# Side-chain changes in a minibinder against NusB

The starting design was a 68-residue helical minibinder lying across the transcription antitermination protein NusB of Hyphomonas neptunium.

Target sequence: MTQEMPFDVTRARRAGARLAAVQALYEMEQTEKSARATIREFMEDRLGLGPDGTPVEDADPDLFKSIVNSVVEHQAKIDTAILARLAEGWKLTRLDATMRALLRAGAAEFIAHQELSDAIILSEYVSLAHDFFDEGDAKFANAVLQNMGRDLRA

Starting design: GINAFIRFVLRALRRSKLSEEKKKKARRYLEKIKKIAKSSDGDSKFGKSYLIRKLFDLLYYIIKENKR

Co-folded model of the target and the binder:
């Protein structure tokens, strides 16, 4: 069991970091920007404004950087793990780009944050998947993440 | 690409629990993004980064409001 603080603020900032990491990974793939440049830009401007002018989610900067850097550091291992959970003959490019970014972020966290239980990481990324996708796609993400947690932490 | 992500965000907005007033504001915001995406400015590296960030800002807004 985790010994996390009772503050919703800390958990909200970690959720924001995961969300920001998915965004950064998506942006890196679409624009071919480096992780270093992308992280720097996010650190300088972590808050955008919604349609009503209110600030969007705050993010834990250390967790955000850790996830993005870990994807780059372990890129081959992560992509191999994702590919292993796809149907035979599938390529990573067949996945929706946002789904690919989410799965990469989750895999990176499984690798980089051994202090967190599989259940915690899975729960957080499945929650994000439900925020981004319909039920069917979120169930797919759940199945892939669950298996990757086992594979990457074996 | 960007057009696929715009459609993705629109679907999220339609499924959202946002009030009709907030949905109207979000649609206007999305229409501004779509206009930029159709322009030559939207095809540049900086334009893509700008569009992606604005689309994620909108998505974050939708997610946040759904949890209220």
């Amino acid at each position: 069991m985790t010994q996390e603080m009772p503050f919703d603020v800390t958990r909200a900032r970690r959720a924001g970091a995961r969300l920001a990491a998915v965004q950064a990974l998506y942006e890196m793939e679409q624009t071919e920007k480096s992780a270093r440049a992308t992280i720097r830009e996010f650190m300088e401007d972590r808050l955008g404004l919604g349609p009503d002018g209110t600030p969007v989610e705050d993010a834990d900067p250390d967790l955000f950087k850790s996830i993005v850097n870990s994807v780059v550091e372990h890129q081959a291992k992560i992509d191999t793990a994702i590919l292993a959970r796809l149907a035979e003959g599938w390529k990573l490019t067949r996945l929706d780009a946002t789904m690919r970014a989410l799965l990469r972020a989750g895999a990176a966290e499984f690798i980089a944050h051994q202090e967190l239980s599989d259940a915690i990481i899975l729960s957080e990324y499945v929650s994000l998947a439900h925020d981004f996708f319909d039920e069917g796609d979120a169930k797919f993400a759940n199945a892939v993440l669950q298996n990757m947690g086992r594979d990457l932490r074996a | 690409g960007i057009n696929a992500f715009i459609r993705f965000v629109l679907r999220a907005l339609r499924r959202s629990k946002l009030s009709e007033e907030k949905k109207k504001k979000a649609r206007r915001y999305l229409e501004k993004i779509k206009k930029i995406a159709k322009s030559s400015d939207g095809d540049s590296k900086f334009g893509k980064s700008y569009l992606i960030r604005k689309l994620f800002d909108l998505l974050y807004y939708i997610i946040k409001e759904n949890k209220r």

The binder's third helix supplied most of the interface, running along the target helix that bears Gln23, Tyr26 and Glu27 and reaching the target loop around Pro51. Its first helix rested on target Tyr26, Phe132 and Phe133, and its second touched Pro51.

All structures and binding outcomes here were predicted from modeled complexes, not measured. Each variant was made from, and compared with, the best design so far, called the baseline.

## Lys45→Leu + Tyr60→Ser

Binder Lys45 touched target Lys33, while binder Tyr60 lay against Leu19 and Val56 and hydrogen-bonded to Gln23. The pair of mutations weakened predicted affinity and was dropped. Leu45 met target Thr31, and Ser60 kept only Val56. Serine was probably too short to span the site, although either mutation could have contributed.

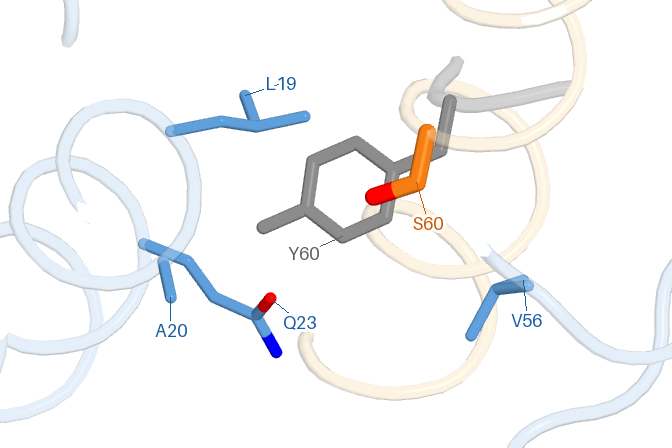
Tyr60→Ser near target Leu19, Gln23 and Val56, with the old side chain gray, the new one orange and target residues blue. Each close-up shows one of several predicted models, with close polar atoms joined by dashes; some don't hold up in repeat predictions, and the text doesn't count them.

## Phe56→Leu

Binder Phe56, in the middle of the third helix, nestled among target Gln23, Tyr26 and Phe132. In the prediction, this mutant looked like a long step backward. It could not be placed reliably on the target, suggesting that leucine, though hydrophobic, could not replace the broad, flat ring.

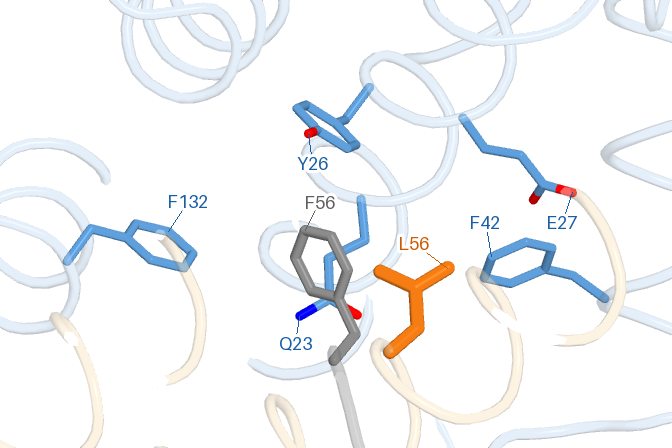
Phe56→Leu near target Gln23, Tyr26 and Phe132.

## Phe5→Leu + Phe8→Leu

On the binder's first helix, Phe5 touched target Tyr26, and Phe8 touched Phe132 and Phe133. Predicted binding improved, and this variant became the baseline. The leucines kept those partners, Leu8 added target Thr98, and the backbone of binder Gly1 hydrogen-bonded to Tyr26, while binder Tyr61 lost touch with Gly50. Smaller side chains may have seated the helix better, but neither mutation was tested alone.

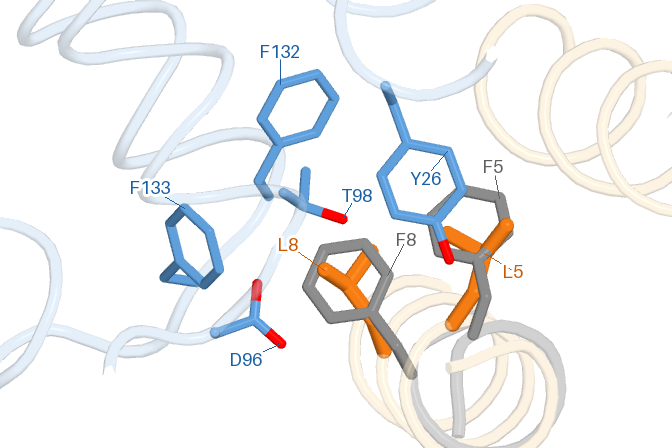
Phe5→Leu + Phe8→Leu near target Tyr26, Thr98, Phe132 and Phe133.

## Ile52→Val

Binder Ile52, on the third helix, lay against target Tyr26, Glu27 and Gln30. Carrying valine, the binder formed a much weaker predicted interaction than the baseline did. Val52 reached only Tyr26, and a regained contact between binder Tyr61 and target Gly50 did not compensate. One carbon less apparently left the site underfilled.

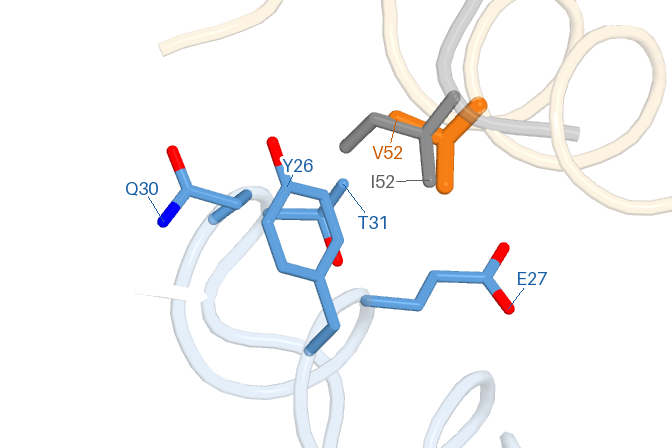
Ile52→Val near target Tyr26, Glu27 and Gln30.

## Arg53→Ile + Lys67→Leu

Both residues made salt bridges from the binder's third helix, Arg53 with target Glu27 and Glu41, and Lys67 with Asp131. The mutations sharply weakened predicted affinity. Ile53 only grazed the target, Leu67 met target Ala15, and the binder shifted, losing its hydrogen bonds from Gly1 to Tyr26 and from Ser49 to Glu27. Binder Asp57 gained a hydrogen bond to Gln23 but approached the like-charged Glu27. Removing both positive charges may have loosened the helix.

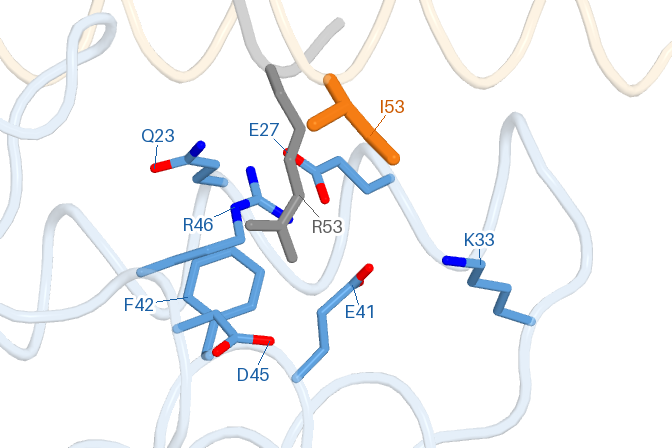
Arg53→Ile near target Gln23, Glu27, Lys33, Glu41 and Arg46.

## Arg53→Tyr

Here binder Arg53, the partner of target Glu27 and Glu41, was changed alone. The mutant looked like a step backward in predicted binding. Tyr53 merely brushed target Gln23, Asp45 and Arg46, so in this baseline the ring seemed to offer little in exchange for the salt bridges.

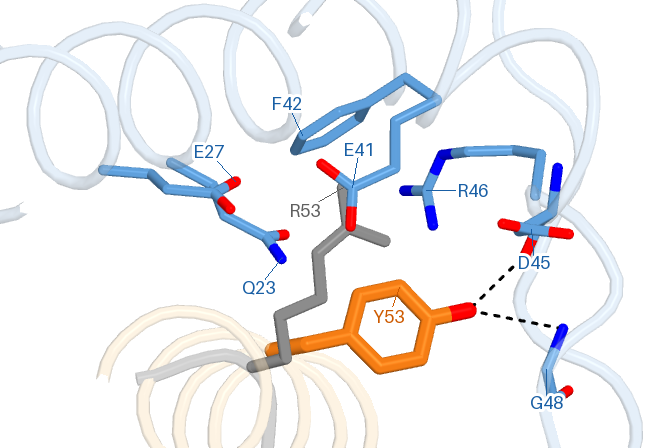
Arg53→Tyr near target Gln23, Glu27, Glu41, Asp45 and Arg46.

## Phe56→Tyr + Lys64→Ser

Binder Phe56 sat against target Gln23 and Tyr26, whereas binder Lys64 hardly reached Glu57. Predicted binding deteriorated greatly, and no dependable bound arrangement emerged. An added hydroxyl may have been hard to accommodate at the enclosed position 56, although a cost from Ser64 could not be excluded.

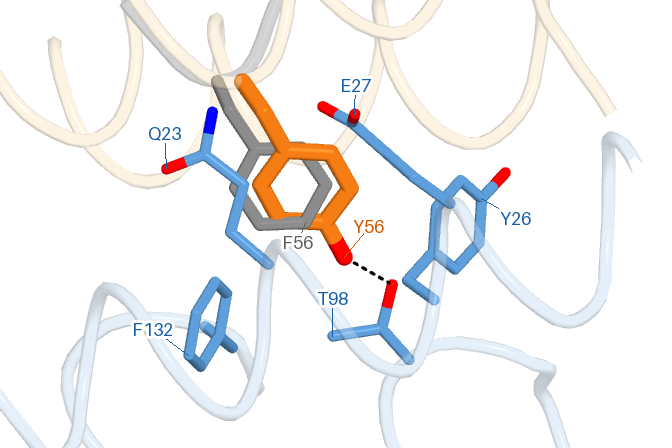
Phe56→Tyr near target Gln23, Tyr26 and Phe132.

## Ile52→Val + Arg53→Gln

These binder neighbors shared target Glu27, with Ile52 also touching Tyr26 and Gln30, and Arg53 pairing with Glu41. Carrying both mutations, the binder made a far weaker predicted interaction. Val52 again reached only Tyr26, while Gln53 hydrogen-bonded to Glu41 and touched Arg46. Binder Ser49 lost its bond to Glu27, and binder Arg11 gained a salt bridge with Asp134. Valine alone had been very costly, so the effect of glutamine remained unclear.

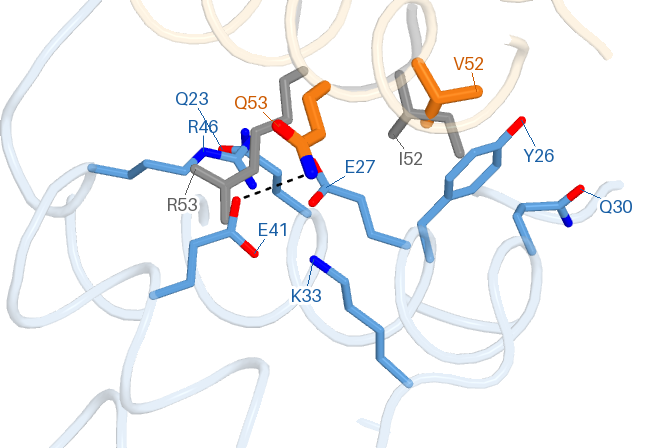
Ile52→Val + Arg53→Gln near target Tyr26, Glu27, Gln30, Glu41 and Arg46.

## Ser49→Tyr + Arg53→Trp

Binder Ser49 hydrogen-bonded to target Glu27 and Lys33, one helical turn from Arg53 and its salt bridges. The mutations greatly weakened predicted affinity, leaving the binder's placement uncertain. Two bulky rings may have crowded this charged patch while disrupting its polar bonds.

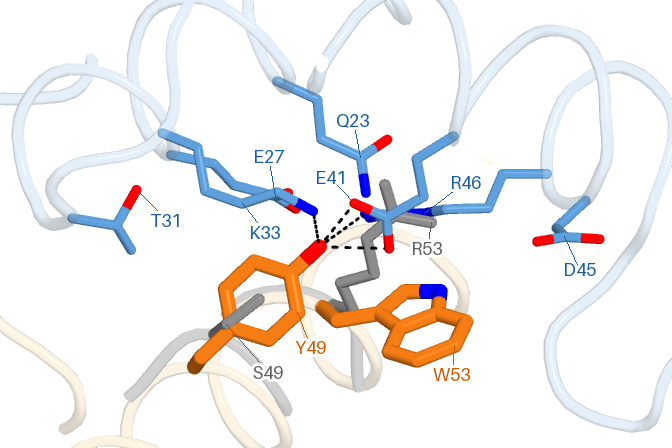
Ser49→Tyr + Arg53→Trp near target Glu27, Lys33, Glu41 and Arg46.

## Leu5→Phe + Lys48→Ser

Binder Leu5 touched target Tyr26, and binder Lys48 leaned on Gln30. The mutant looked like a major setback in the prediction, with no well-defined complex. Phe5 had been compatible with docking in the starting design, so the cause might have been Ser48 or the ring's new pairing with Leu8. The contacts did not settle it.

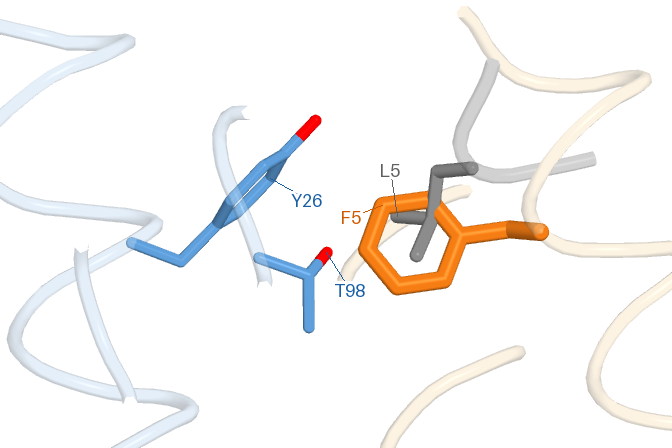
Leu5→Phe near target Tyr26 and Thr98.

## Arg53→Tyr + Ile63→Leu

Binder Arg53 bridged the target's Glu27 and Glu41, and binder Ile63, late in the third helix, touched Leu19, Asp131 and Phe132. Predicted binding deteriorated severely, and the binder found no reliable position. Tyr53 alone had cost less in the same baseline, suggesting that leucine's different branching added to the damage, at least in this combination.

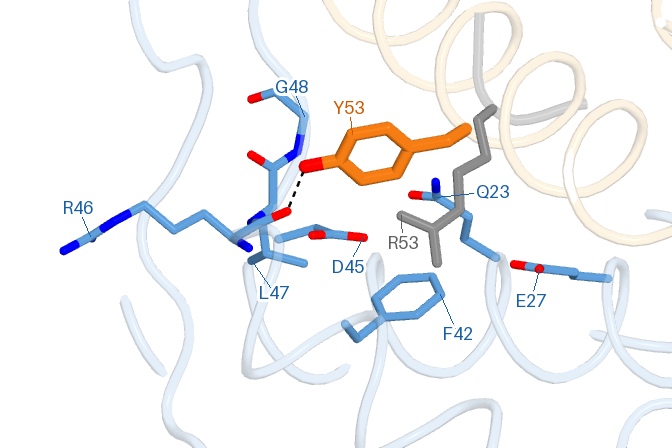
Arg53→Tyr near target Gln23, Glu27, Asp45 and Arg46.

## Ala12→Val

Binder Ala12, on the first helix, only skimmed target Asp131. Carrying valine, the binder formed a stronger predicted interaction, and this variant became the baseline. Val12 reached target Phe132, probably filling space beside the ring and extending the hydrophobic contact made by binder Leu8.

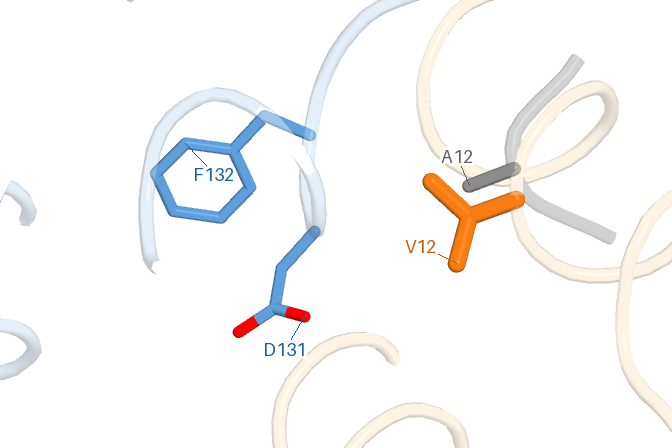
Ala12→Val near target Asp131 and Phe132.

## Leu8→Met + Ile52→Leu

Binder Leu8 touched target Thr98, Phe132 and Phe133, and binder Ile52 touched Tyr26, Glu27 and Gln30. The pair greatly weakened predicted affinity. Met8 kept the same partners, but Leu52 lost Tyr26. Together with the valine result, this hinted that position 52 needed isoleucine's shape as well as its size, though methionine might have shared the blame.

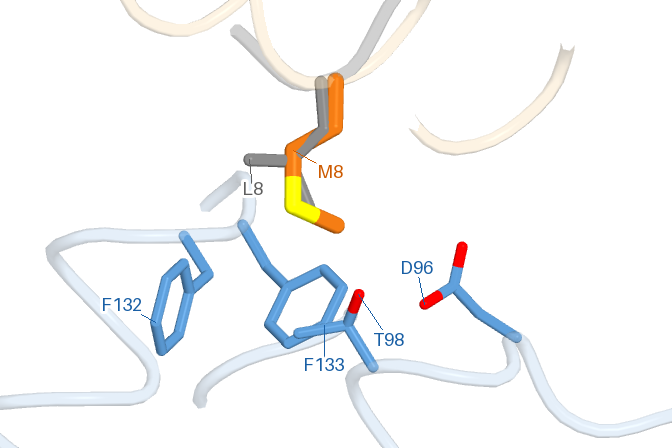
Leu8→Met near target Thr98, Phe132 and Phe133.

## Leu10→Tyr + Tyr60→Lys

Binder Leu10, on the first helix, had no lasting target contact, and binder Tyr60 now touched only Leu19 and Val56. The mutant looked like an improvement in predicted binding and became the baseline.

Tyr10 also stayed clear of the target. Lys60 kept both hydrophobic partners, hydrogen-bonded to Gln23 and formed a salt bridge with Glu57. Elsewhere, binder Phe56, Asp57 and Leu58 gained contacts, while Lys48 and Ile63 lost some. Lysine's long nonpolar stem and charged tip plausibly suited this mixed site, which serine had failed to span, but an indirect effect of Tyr10 remained possible.

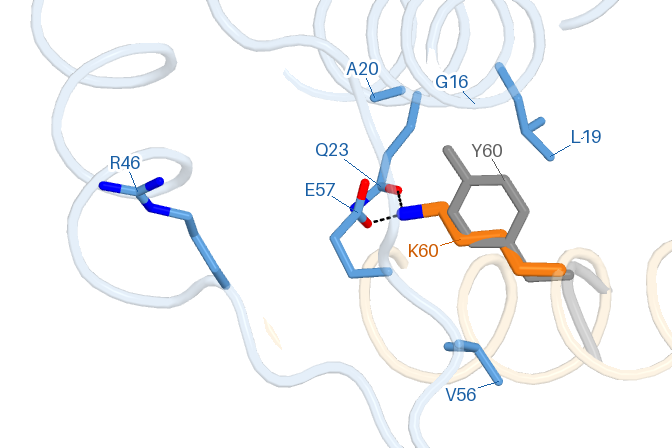
Tyr60→Lys near target Leu19, Gln23, Val56 and Glu57.

## Lys25→Phe + Leu59→Asp

Binder Lys25, on the second helix, lay against target Pro51 and Asp52, and binder Leu59 against Phe132. Predicted binding deteriorated steeply, with no trustworthy docking. Burying a negative charge beside an aromatic ring is usually costly, making Asp59 a likely cause, though Phe25 was not tested separately.

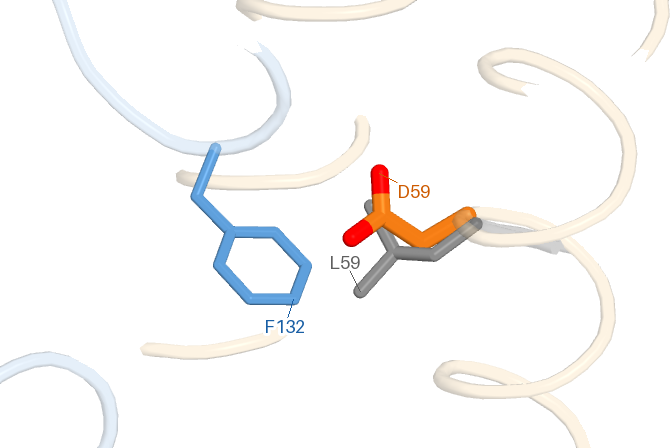
Leu59→Asp near target Phe132, with the variant laid onto the earlier design's pose.

## Asn66→Asp

Binder Asn66, near the end of the third helix, made no persistent target contact. Carrying aspartate, the binder roughly matched the baseline's predicted interaction, and the mutation was not kept. Asp66 also stayed off the target, which probably explained why the charge mattered little.

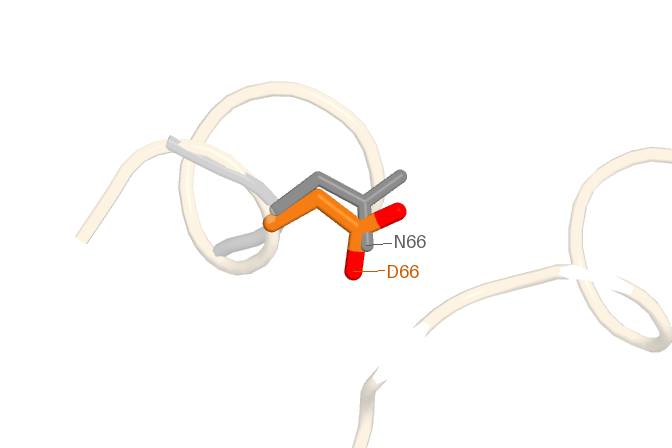
Asn66→Asp, with no target residue close enough to be drawn.

## Gly1→Ser

Gly1, at the binder's amino terminus, hydrogen-bonded through its backbone to target Tyr26. The mutation left predicted affinity about as it was and was not retained. Ser1 made the same bond, which apparently depended little on the side chain.

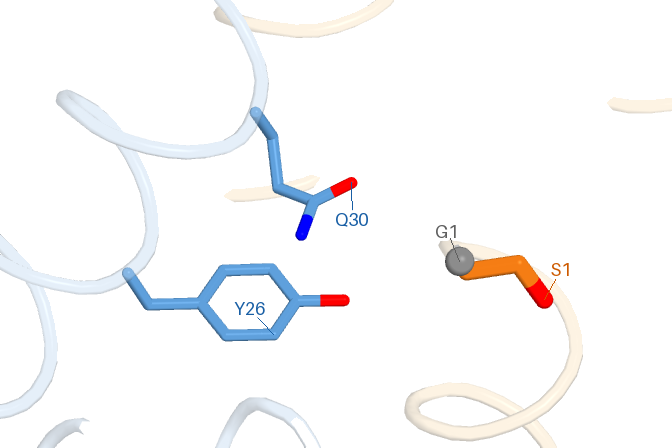
Gly1→Ser near target Tyr26 and Gln30.

## Gly1→Ser + Arg53→Tyr

Binder Gly1 bonded to target Tyr26, while binder Arg53 paired with Glu27 and Glu41 but also sat near the like-charged Lys33. In the prediction, this mutant looked about even with the baseline, which stayed in place. Ser1 kept the backbone bond, and Tyr53 rested against target Arg46. That contact and relief from Lys33 may have offset the lost salt bridges. Since tyrosine had been costly earlier, its effect seemed to depend on the surrounding design.

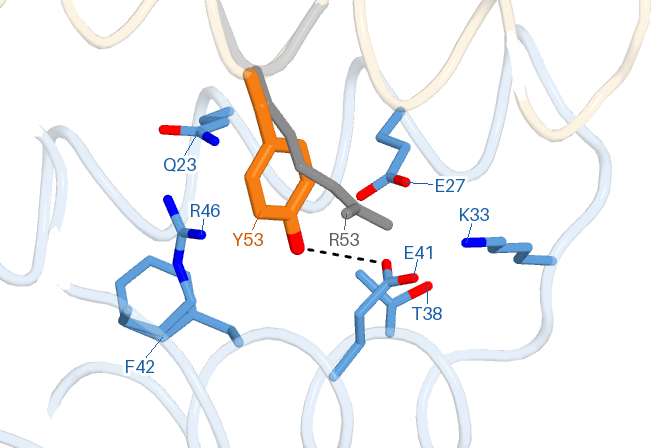
Arg53→Tyr near target Glu27, Lys33, Glu41 and Arg46.

## The resulting design

The best design carried Phe5→Leu + Phe8→Leu + Leu10→Tyr + Ala12→Val + Tyr60→Lys. Its predicted binding was far better than that of the starting design, and its interface was modeled with confidence.

Final design: GINALIRLVYRVLRRSKLSEEKKKKARRYLEKIKKIAKSSDGDSKFGKSYLIRKLFDLLKYIIKENKR

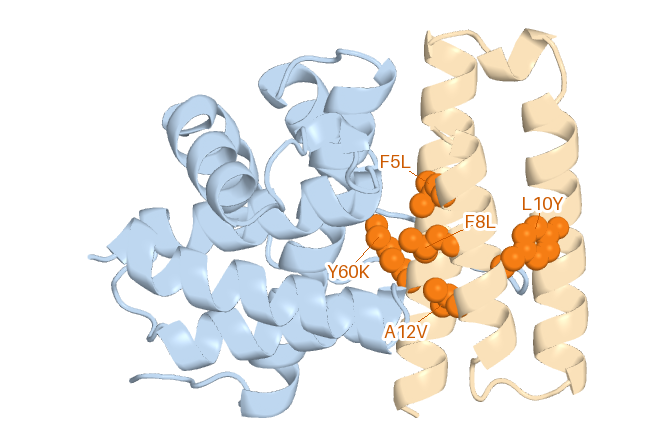
The final complex, with the target pale blue, the binder pale orange and the side chains that differ from the start as orange spheres.

## What the target wants from a binder

The predictions favored a closely fitted hydrophobic center on the binder's third helix, with Ile52 against target Tyr26, Glu27 and Gln30, and Phe56 against Leu19, Gln23 and Tyr26. They also favored keeping binder Leu59 on target Phe132 and Ile63 beside Asp131, though these were changed only in pairs. On the first helix, moderate aliphatic side chains did best, with Leu5 on target Tyr26, and Leu8 and Val12 covering the patch around Phe132.

Around that center, the predictions favored complementary polar groups. Binder Ser49 and Arg53 served target Glu27 and its charged neighbors, although tyrosine was tolerated at position 53 in the final background. Position 60 appeared to suit a long side chain with a positive tip, able to cross target Leu19 and Val56 and reach Glu57. Binder Lys25, Tyr29, Leu58 and Tyr61 embraced the target loop at Pro51.

The predictions argued against shortening or reshaping binder Ile52 and Phe56 and, less directly, against a negative charge facing target Phe132 or paired bulky rings at binder positions 49 and 53. The small changes tried at binder positions 1 and 66 made little predicted difference.